The target is a DUF1642 domain-containing protein from Globicatella, and the sequence used here may be just one domain of it. Its site combines a loop carrying tyrosines and acidic residues with the exposed face of neighboring strands, where aromatic and aliphatic side chains lie beside a glutamate.

Target sequence: MGLFDWFKKKTSSEKSAEESLNTNTPDANPVYKIVTPGLHLSTHKTTTTDPSIEDIQSALTMAVNAYDEYVLLEWIDDTKQKTYLYGVGFGTTYHIEYRPQNGQKGYAYVREGVPLEEAQQLYLAFKMSHQVTIDFQWQWLEVE

Starting design, an 83-residue minibinder: MTASELRRRFVEEVLEKYDLELDEIRPRIGPPGPPRVSSTKPFVVDLRYEEDGKAVTYLYYRGELKAKAVLDGDEVSIEFLDL

The two are predicted to dock like this:
Amino acid sequence: MGLFDWFKKKTSSEKSAEESLNTNTPDANPVYKIVTPGLHLSTHKTTTTDPSIEDIQSALTMAVNAYDEYVLLEWIDDTKQKTYLYGVGFGTTYHIEYRPQNGQKGYAYVREGVPLEEAQQLYLAFKMSHQVTIDFQWQWLEVE
Amino acid sequence: MTASELRRRFVEEVLEKYDLELDEIRPRIGPPGPPRVSSTKPFVVDLRYEEDGKAVTYLYYRGELKAKAVLDGDEVSIEFLDL
Repeated sequence: MGLFDWFKKKTSSEKSAEESLNTNTPDANPVYKIVTPGLHLSTHKTTTTDPSIEDIQSALTMAVNAYDEYVLLEWIDDTKQKTYLYGVGFGTTYHIEYRPQNGQKGYAYVREGVPLEEAQQLYLAFKMSHQVTIDFQWQWLEVE
Repeated sequence: MTASELRRRFVEEVLEKYDLELDEIRPRIGPPGPPRVSSTKPFVVDLRYEEDGKAVTYLYYRGELKAKAVLDGDEVSIEFLDL
């Protein structure tokens, strides 16, 4: 048995009891388990790797008035580090969180009231460059 | 009723109760979302799905639970906790 298998076995057998009381959260989409490098578009029910411009635009259009849907566009680099845009349609605009690479855990840049057309521009910029330009419209907030 | 309809209704009641505009509430849908925000937006509405398939929406103010709405099959309840 290799060293990797030994670590897995030891970690599993020494896993402390999770003291969190959120064990009742259902897994509708296992997006939090994605570790494959690349660009991933996720919603509540689906995940698309290497999404097209049209995939992104459709997801944002469908979710803007949904109240129960998110649009997550996530870049995972070869070291498994993640950066993302997370959008929730709320009313007729988006609440958007941007997690830059190497940012402090639990924090993100936040914008409120983002119109659909501007959200589409932000997500497309992220598709092309894996980052978003930060200006006065973003607030750095604890989100976790 | 759907989780979307429950969340919309709950949000409308929250806006009226606390005399808020929609952009004063931070929306969340878990997972992987965090349940709370300690920021300049003190109200957080967090939608979660329980293991048994119930949709539960929580209202937090500065990390303290203030209300919840439960959708269990066709049964809907909305409860504001002491404020």

All structures and binding changes described here are computed by a model, not measured.

At the start, the binder's first helix lies along the target's N65 to D68 loop, while its first strand crosses target Y86, V88, F90 and H95. Binder R26 and K41 form salt bridges with target E97 and E112, respectively. Mutations always refer to the binder, and each design is built on, and compared with, the best design so far.

The first design, P27Q, replaces a first-strand proline that rests against target V88, F90 and H95. Predicted binding is reduced. The model cannot place this variant with confidence, but a flexible, polar glutamine is probably a poor substitute for a compact ring on this largely nonpolar patch.

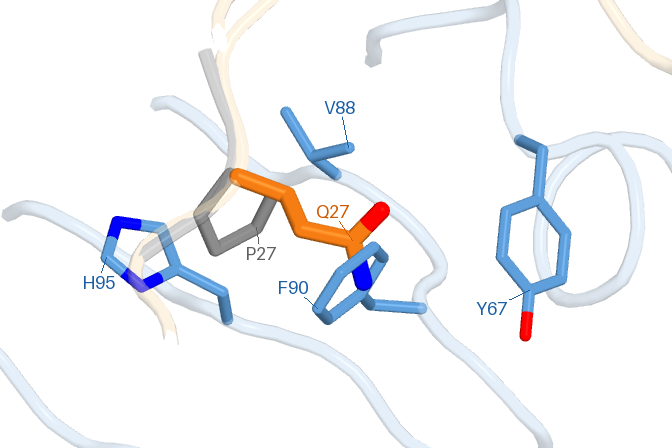
P27Q near target Y67, V88, F90 and H95, with the old side chain in gray, the new one in orange and target residues in blue. Each close-up shows one of several predicted models, with close polar atoms joined by dashes; a bond that most other predictions lack is treated as absent in the text.

P27R+R48V changes the same proline along with a second-strand arginine that makes no consistent target contact. The result is a large predicted loss, with no reliable bound arrangement. A long, charged side chain at position 27 is a plausible cause, although the two mutations cannot be separated.

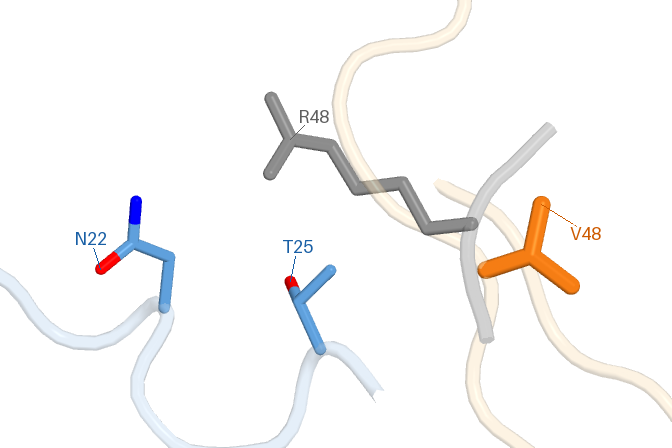
R48V, shown with target N22 and T25.

L22Y alters a loop leucine that touches target F90. Predicted binding is essentially unchanged, so the leucine stays. The tyrosine still meets F90, reaches target G91 and hydrogen bonds to target Y67. As the binder moves, its V45 picks up F90 while its R26 loses packing against target V143. This position seems to have room for a ring, but the extra contacts bring no net benefit.

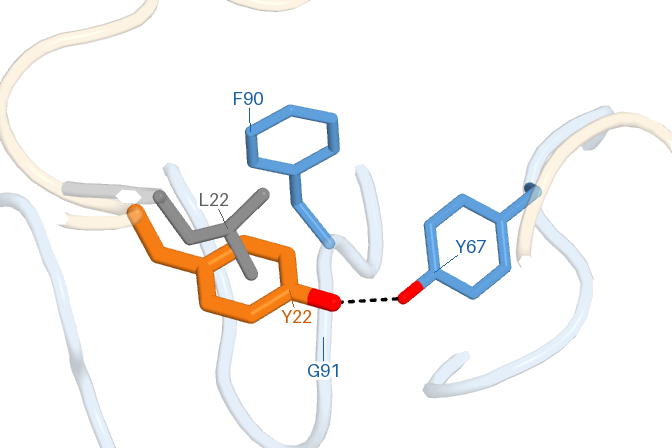
L22Y beside target Y67, F90 and G91.

L47K puts a lysine on the second strand, where leucine lies against target D68. This design is predicted to bind worse, and its placement is uncertain. Lysine beside aspartate might suggest a salt bridge, but the leucine's nonpolar packing may be worth more than a charge pair exposed to water.

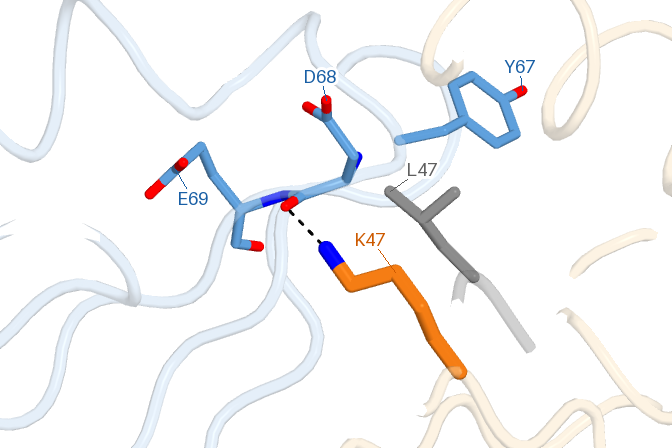
L47K with target Y67, D68 and E69.

L47H+Y49W changes that leucine together with the nearby tyrosine, which contacts target H44. The pair is predicted to impair binding, and no dependable complex emerges. Losing the leucine could explain both this result and that of L47K, though the larger tryptophan may also fit poorly.

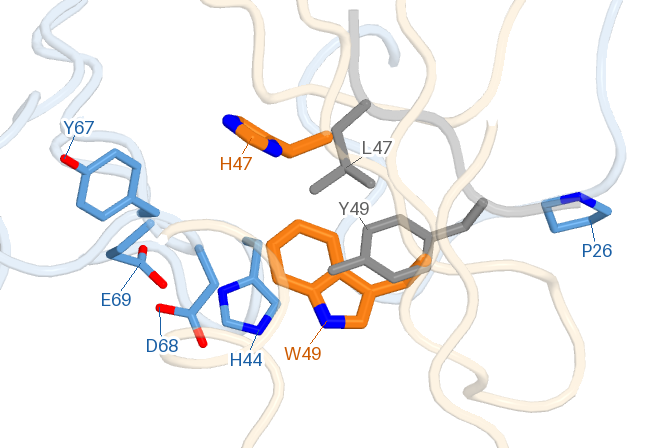
L47H+Y49W among target P26, H44, Y67, D68 and E69.

P35K replaces a loop proline that has no regular contact with the target. Predicted binding is improved, and this becomes the best design so far. The lysine makes no lasting contact either, but the binder settles differently: its R7 forms a salt bridge with target D68, and its V45 and L47 reach target F90. The effect looks indirect, perhaps arising from a freer loop or from added positive charge facing an acidic target.

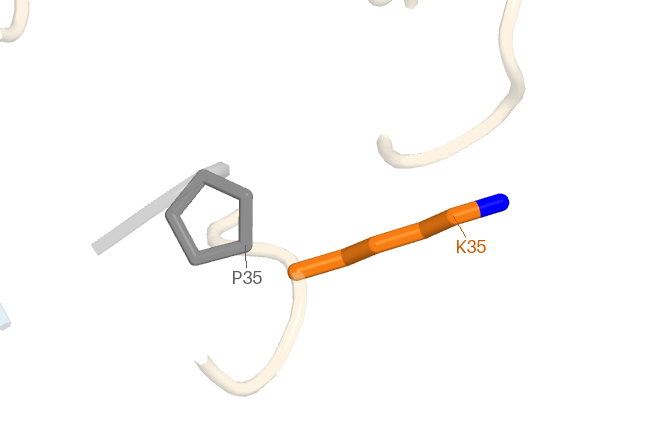
P35K, with no target residue close enough to be drawn.

On the P35K background, V11A shortens a first-helix valine that sits against target Y67 and F90. Predicted binding is greatly reduced, and the model finds no convincing way to dock the binder. Alanine is probably too small to fill the space between the two aromatic rings.

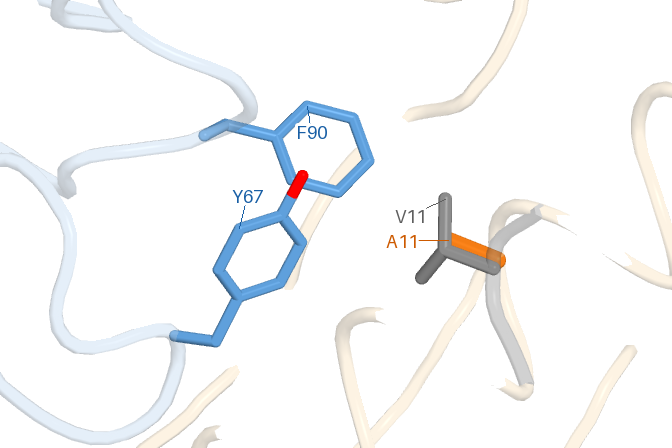
V11A next to target Y67 and F90.

R7W changes the first-helix arginine that now leans on target D68 and pairs with its charge. The outcome is a predicted loss, without a trustworthy bound structure. The mutation both removes a charge and introduces a bulky, rigid ring, and this design alone cannot say which matters.

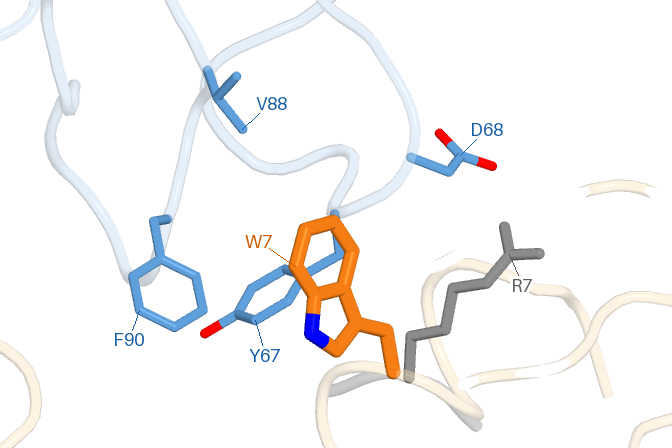
R7W with target Y67, D68, V88 and F90.

R7A removes the same arginine, and its salt bridge with target D68, in favor of a methyl group. Predicted binding stays about level, and the arginine is retained. The alanine touches target Y67. In the adjusted complex, binder S4 trades a hydrogen bond to the target A66 backbone for packing against D68, binder R26 leaves target V143 and hydrogen bonds to target H95, and binder P31 meets target V31. The salt bridge thus appears dispensable, which points to bulk as the likelier problem with tryptophan.

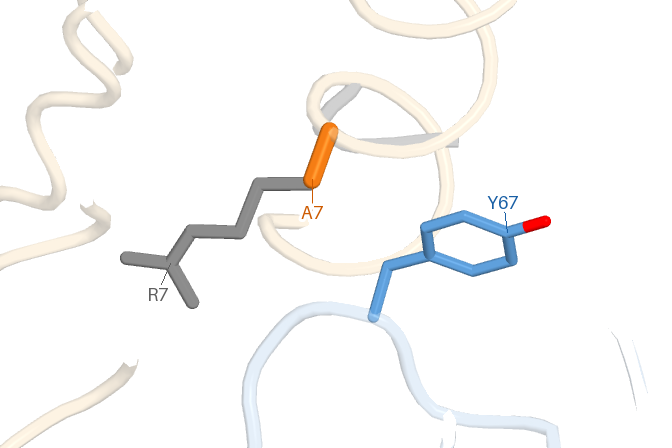
R7A beside target Y67.

V11A+P27K combines changes to the valine against target Y67 and F90 and the proline against target F90 and H95. This design is predicted to bind much worse and cannot be positioned reliably. Since V11A causes a large predicted loss on its own, the result says little about the lysine.

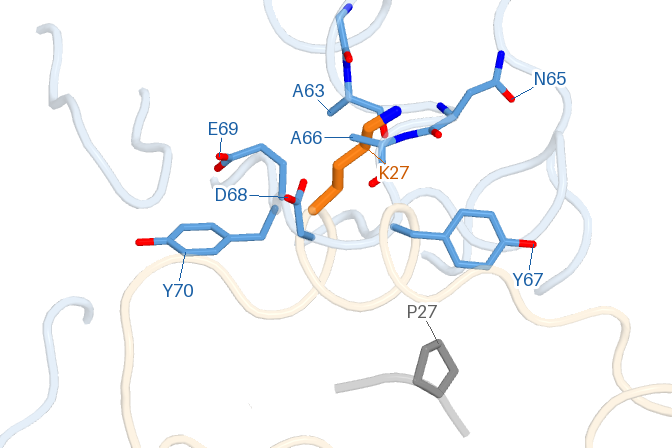
P27K, shown with target M62, A63 and the stretch from N65 to Y70.

I29P replaces a first-strand isoleucine that contacts target D68, E69, Y70 and V88 and hydrogen bonds through its backbone to target Y86. Predicted binding is reduced. The proline lies against target Y86, V88 and E97 instead, leaving the D68 to Y70 loop, and the hydrogen bond disappears. The binder also moves, gaining D68 contacts through S4 and Y49 but losing others, including its R7 salt bridge. Proline lacks both isoleucine's reach and a backbone NH, and either could contribute.

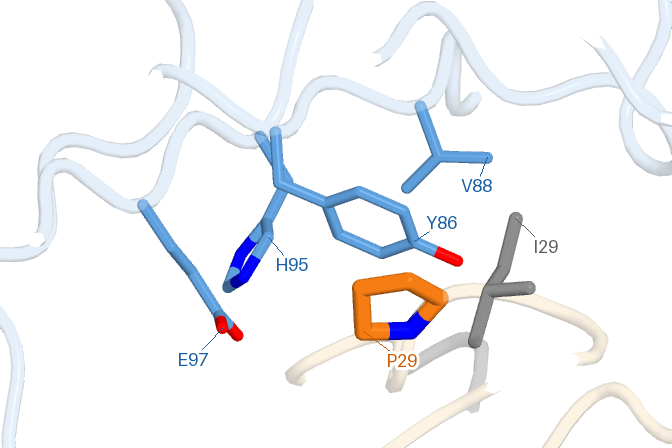
I29P with target Y86, V88, H95 and E97.

I25Y places an aromatic ring on the first strand, where isoleucine touches target F90. A large predicted loss follows, and the binding arrangement is unresolved. Tyrosine may be too large for this spot, and it also gives up the branched shape that suits a strand.

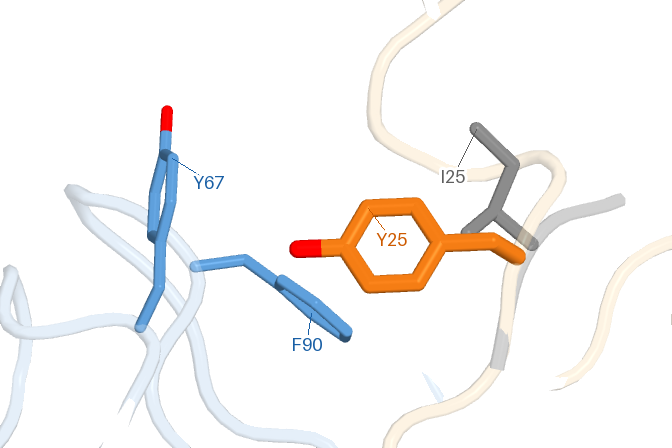
I25Y near target Y67 and F90.

I25W exchanges that same F90-contacting isoleucine for tryptophan. It too is predicted to impair binding severely, with no credible placement. Taken together, the two results suggest that position 25 needs a compact aliphatic side chain, even though its partner is aromatic.

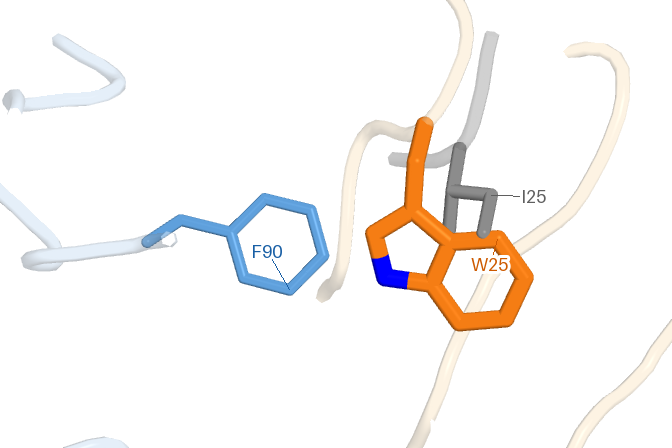
I25W beside target F90.

L22S+R26D changes the leucine on target F90 and the arginine that pairs with target E97 and both touches and hydrogen bonds to target V143. Predicted binding falls sharply, and the model settles on no clear complex. Serine offers F90 little nonpolar surface, while aspartate brings negative charge toward E97 and the target's acidic C-terminus. Either or both could be responsible.

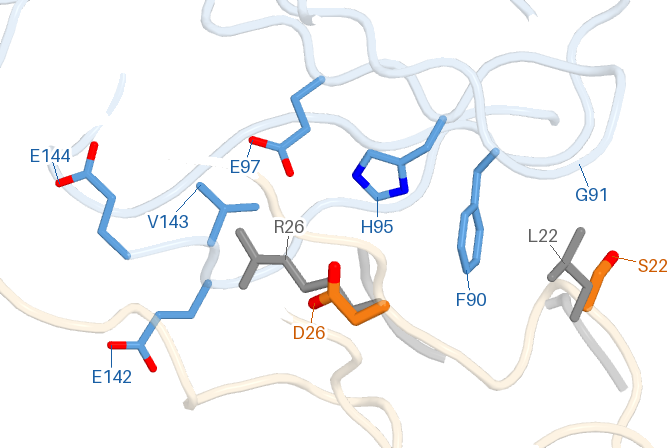
L22S+R26D with target F90, G91, H95, E97 and E142 to E144.

P27L substitutes leucine for the proline lying against target F90 and H95. The predicted loss is large, and the binder's position is again uncertain. Because nonpolar leucine fares no better than polar glutamine, hydrophobicity alone is evidently not enough. Proline's small size or its hold on the backbone is the more likely requirement.

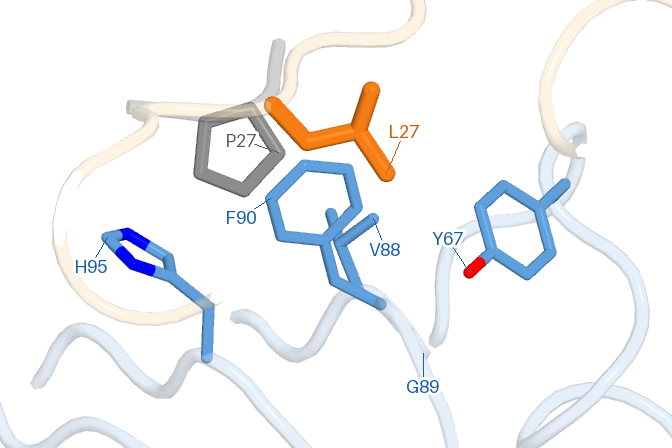
P27L among target Y67, V88, G89, F90 and H95.

I29N puts asparagine in place of the isoleucine that spans target D68 to Y70 and V88 and bonds to target Y86. The design is predicted to bind worse. Asparagine keeps the backbone hydrogen bond to Y86, still touches E69 and V88, and adds a hydrogen bond to the E69 backbone, while binder R28 gains one to the target V143 backbone. However, like proline, it loses D68 and Y70. That shared loss suggests isoleucine's nonpolar packing counts for more than the added hydrogen bonds.

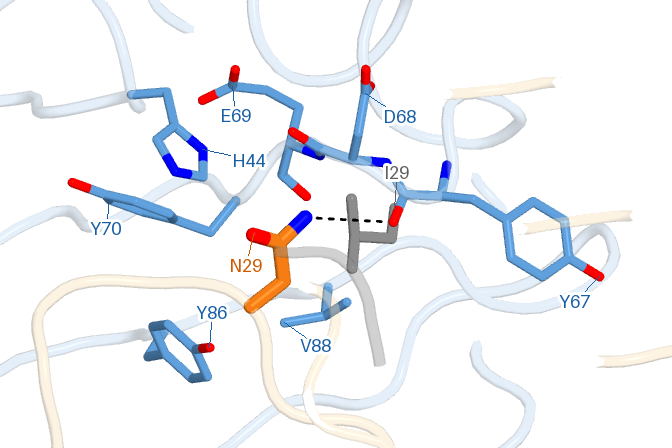
I29N with target H44, Y67 to Y70, Y86 and V88.

P32F changes a loop proline that has no persistent target contact. It gives a predicted gain and is carried forward with P35K. The phenylalanine nestles against target Y32, Y84 and Y86. With the accompanying movement, binder P31 reaches target Y70 and binder R28 hydrogen bonds to the target V143 backbone, while binder V45 and L47 leave F90 and R26 stops packing against V143. The likely benefit is that a large, nonpolar ring now covers a cluster of tyrosines, extending the interface.

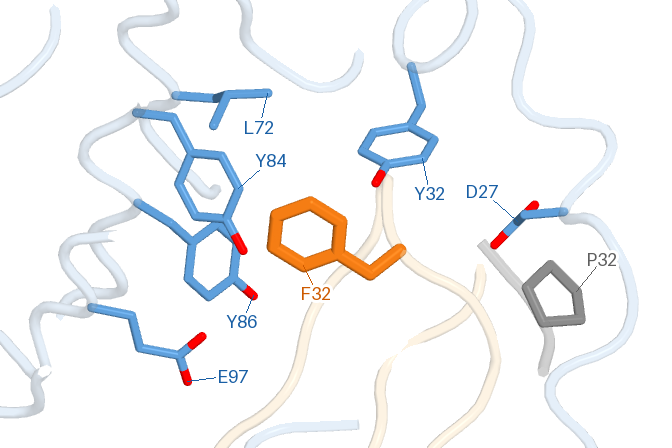
P32F with target D27, Y32, L72, Y84, Y86 and E97.

R26Y+Y58W replaces the arginine that now touches target H95 and forms a salt bridge with target E97, plus a third-strand tyrosine with no stable target contact. Together they are predicted to improve binding, and both are kept. The binder repositions, with Y26 lying against H95 and hydrogen bonding to E97, while W58 remains out of contact. Tyrosine seems to suit both partners, offering a ring to the histidine and a hydroxyl to the glutamate. The tryptophan could still help through the binder's fold, so neither mutation can take sole credit.

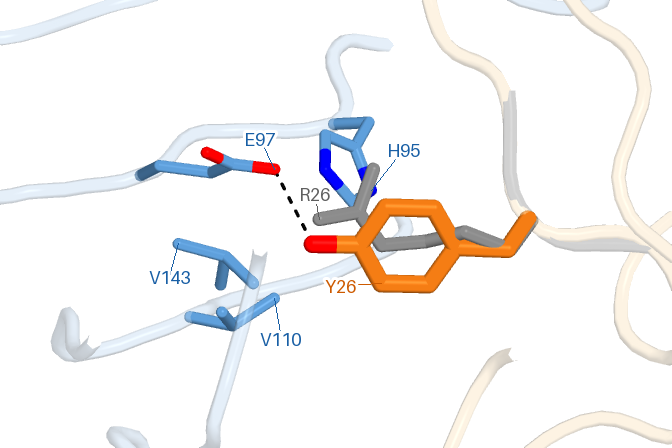
R26Y with target H95, E97, V110 and V143.

L65P changes a fourth-strand leucine that does not consistently touch the target. Predicted binding is improved, and the mutation is retained. The proline likewise makes no regular contact, although the binder's placement changes. The contacts do not explain this gain.

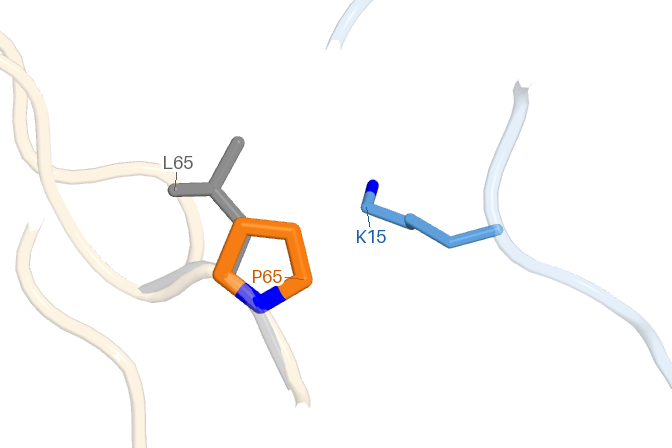
L65P, shown with target K15.

The best design overall carries R26Y+P32F+P35K+Y58W+L65P. It is predicted to bind much better than the starting design, and its interface is modelled with confidence. In this complex, binder K35 also hydrogen bonds to the target V143 backbone, and binder T40 touches target L141.

Final design: MTASELRRRFVEEVLEKYDLELDEIYPRIGPFGPKRVSSTKPFVVDLRYEEDGKAVTWLYYRGEPKAKAVLDGDEVSIEFLDL

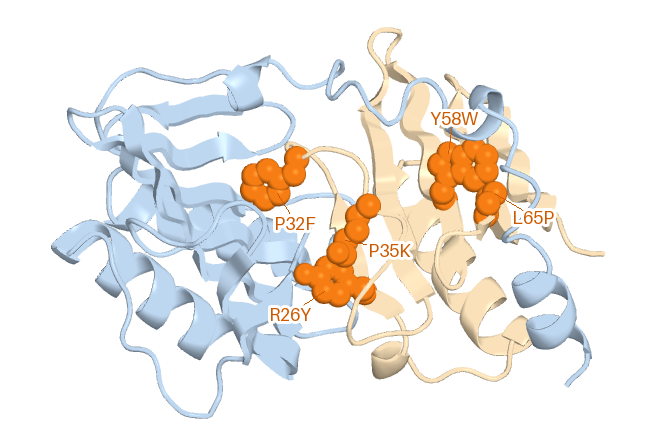
The whole final complex, with the target in pale blue, the binder in pale orange and the side chains that differ from the start as orange spheres.

The predictions favor a binder that fits closely around target Y67, V88 and F90, using valine at position 11, isoleucine at 25 and proline at 27. Isoleucine at binder position 29 links this core to the target's D68 to Y70 loop, with a backbone hydrogen bond to Y86, and leucine is preferred at 47 beside D68. An aromatic ring at 32 covers the target's Y84 and Y86. Tyrosine at 26 suits target H95 and E97, though its predicted gain comes paired with Y58W. Lysine at 35 and proline at 65 are also favored, for less clear reasons, while position 22 accepts leucine or tyrosine and position 7 accepts arginine or alanine.

The predictions argue against shrinking binder position 11, placing large rings at 7 or 25, replacing the proline at 27, and using proline or asparagine at 29 or lysine at 47. Serine at 22 with aspartate at 26 is also best avoided. Overall, they favor preserving the snug nonpolar core and adding aromatic coverage at its edge over trading that packing for polar contacts.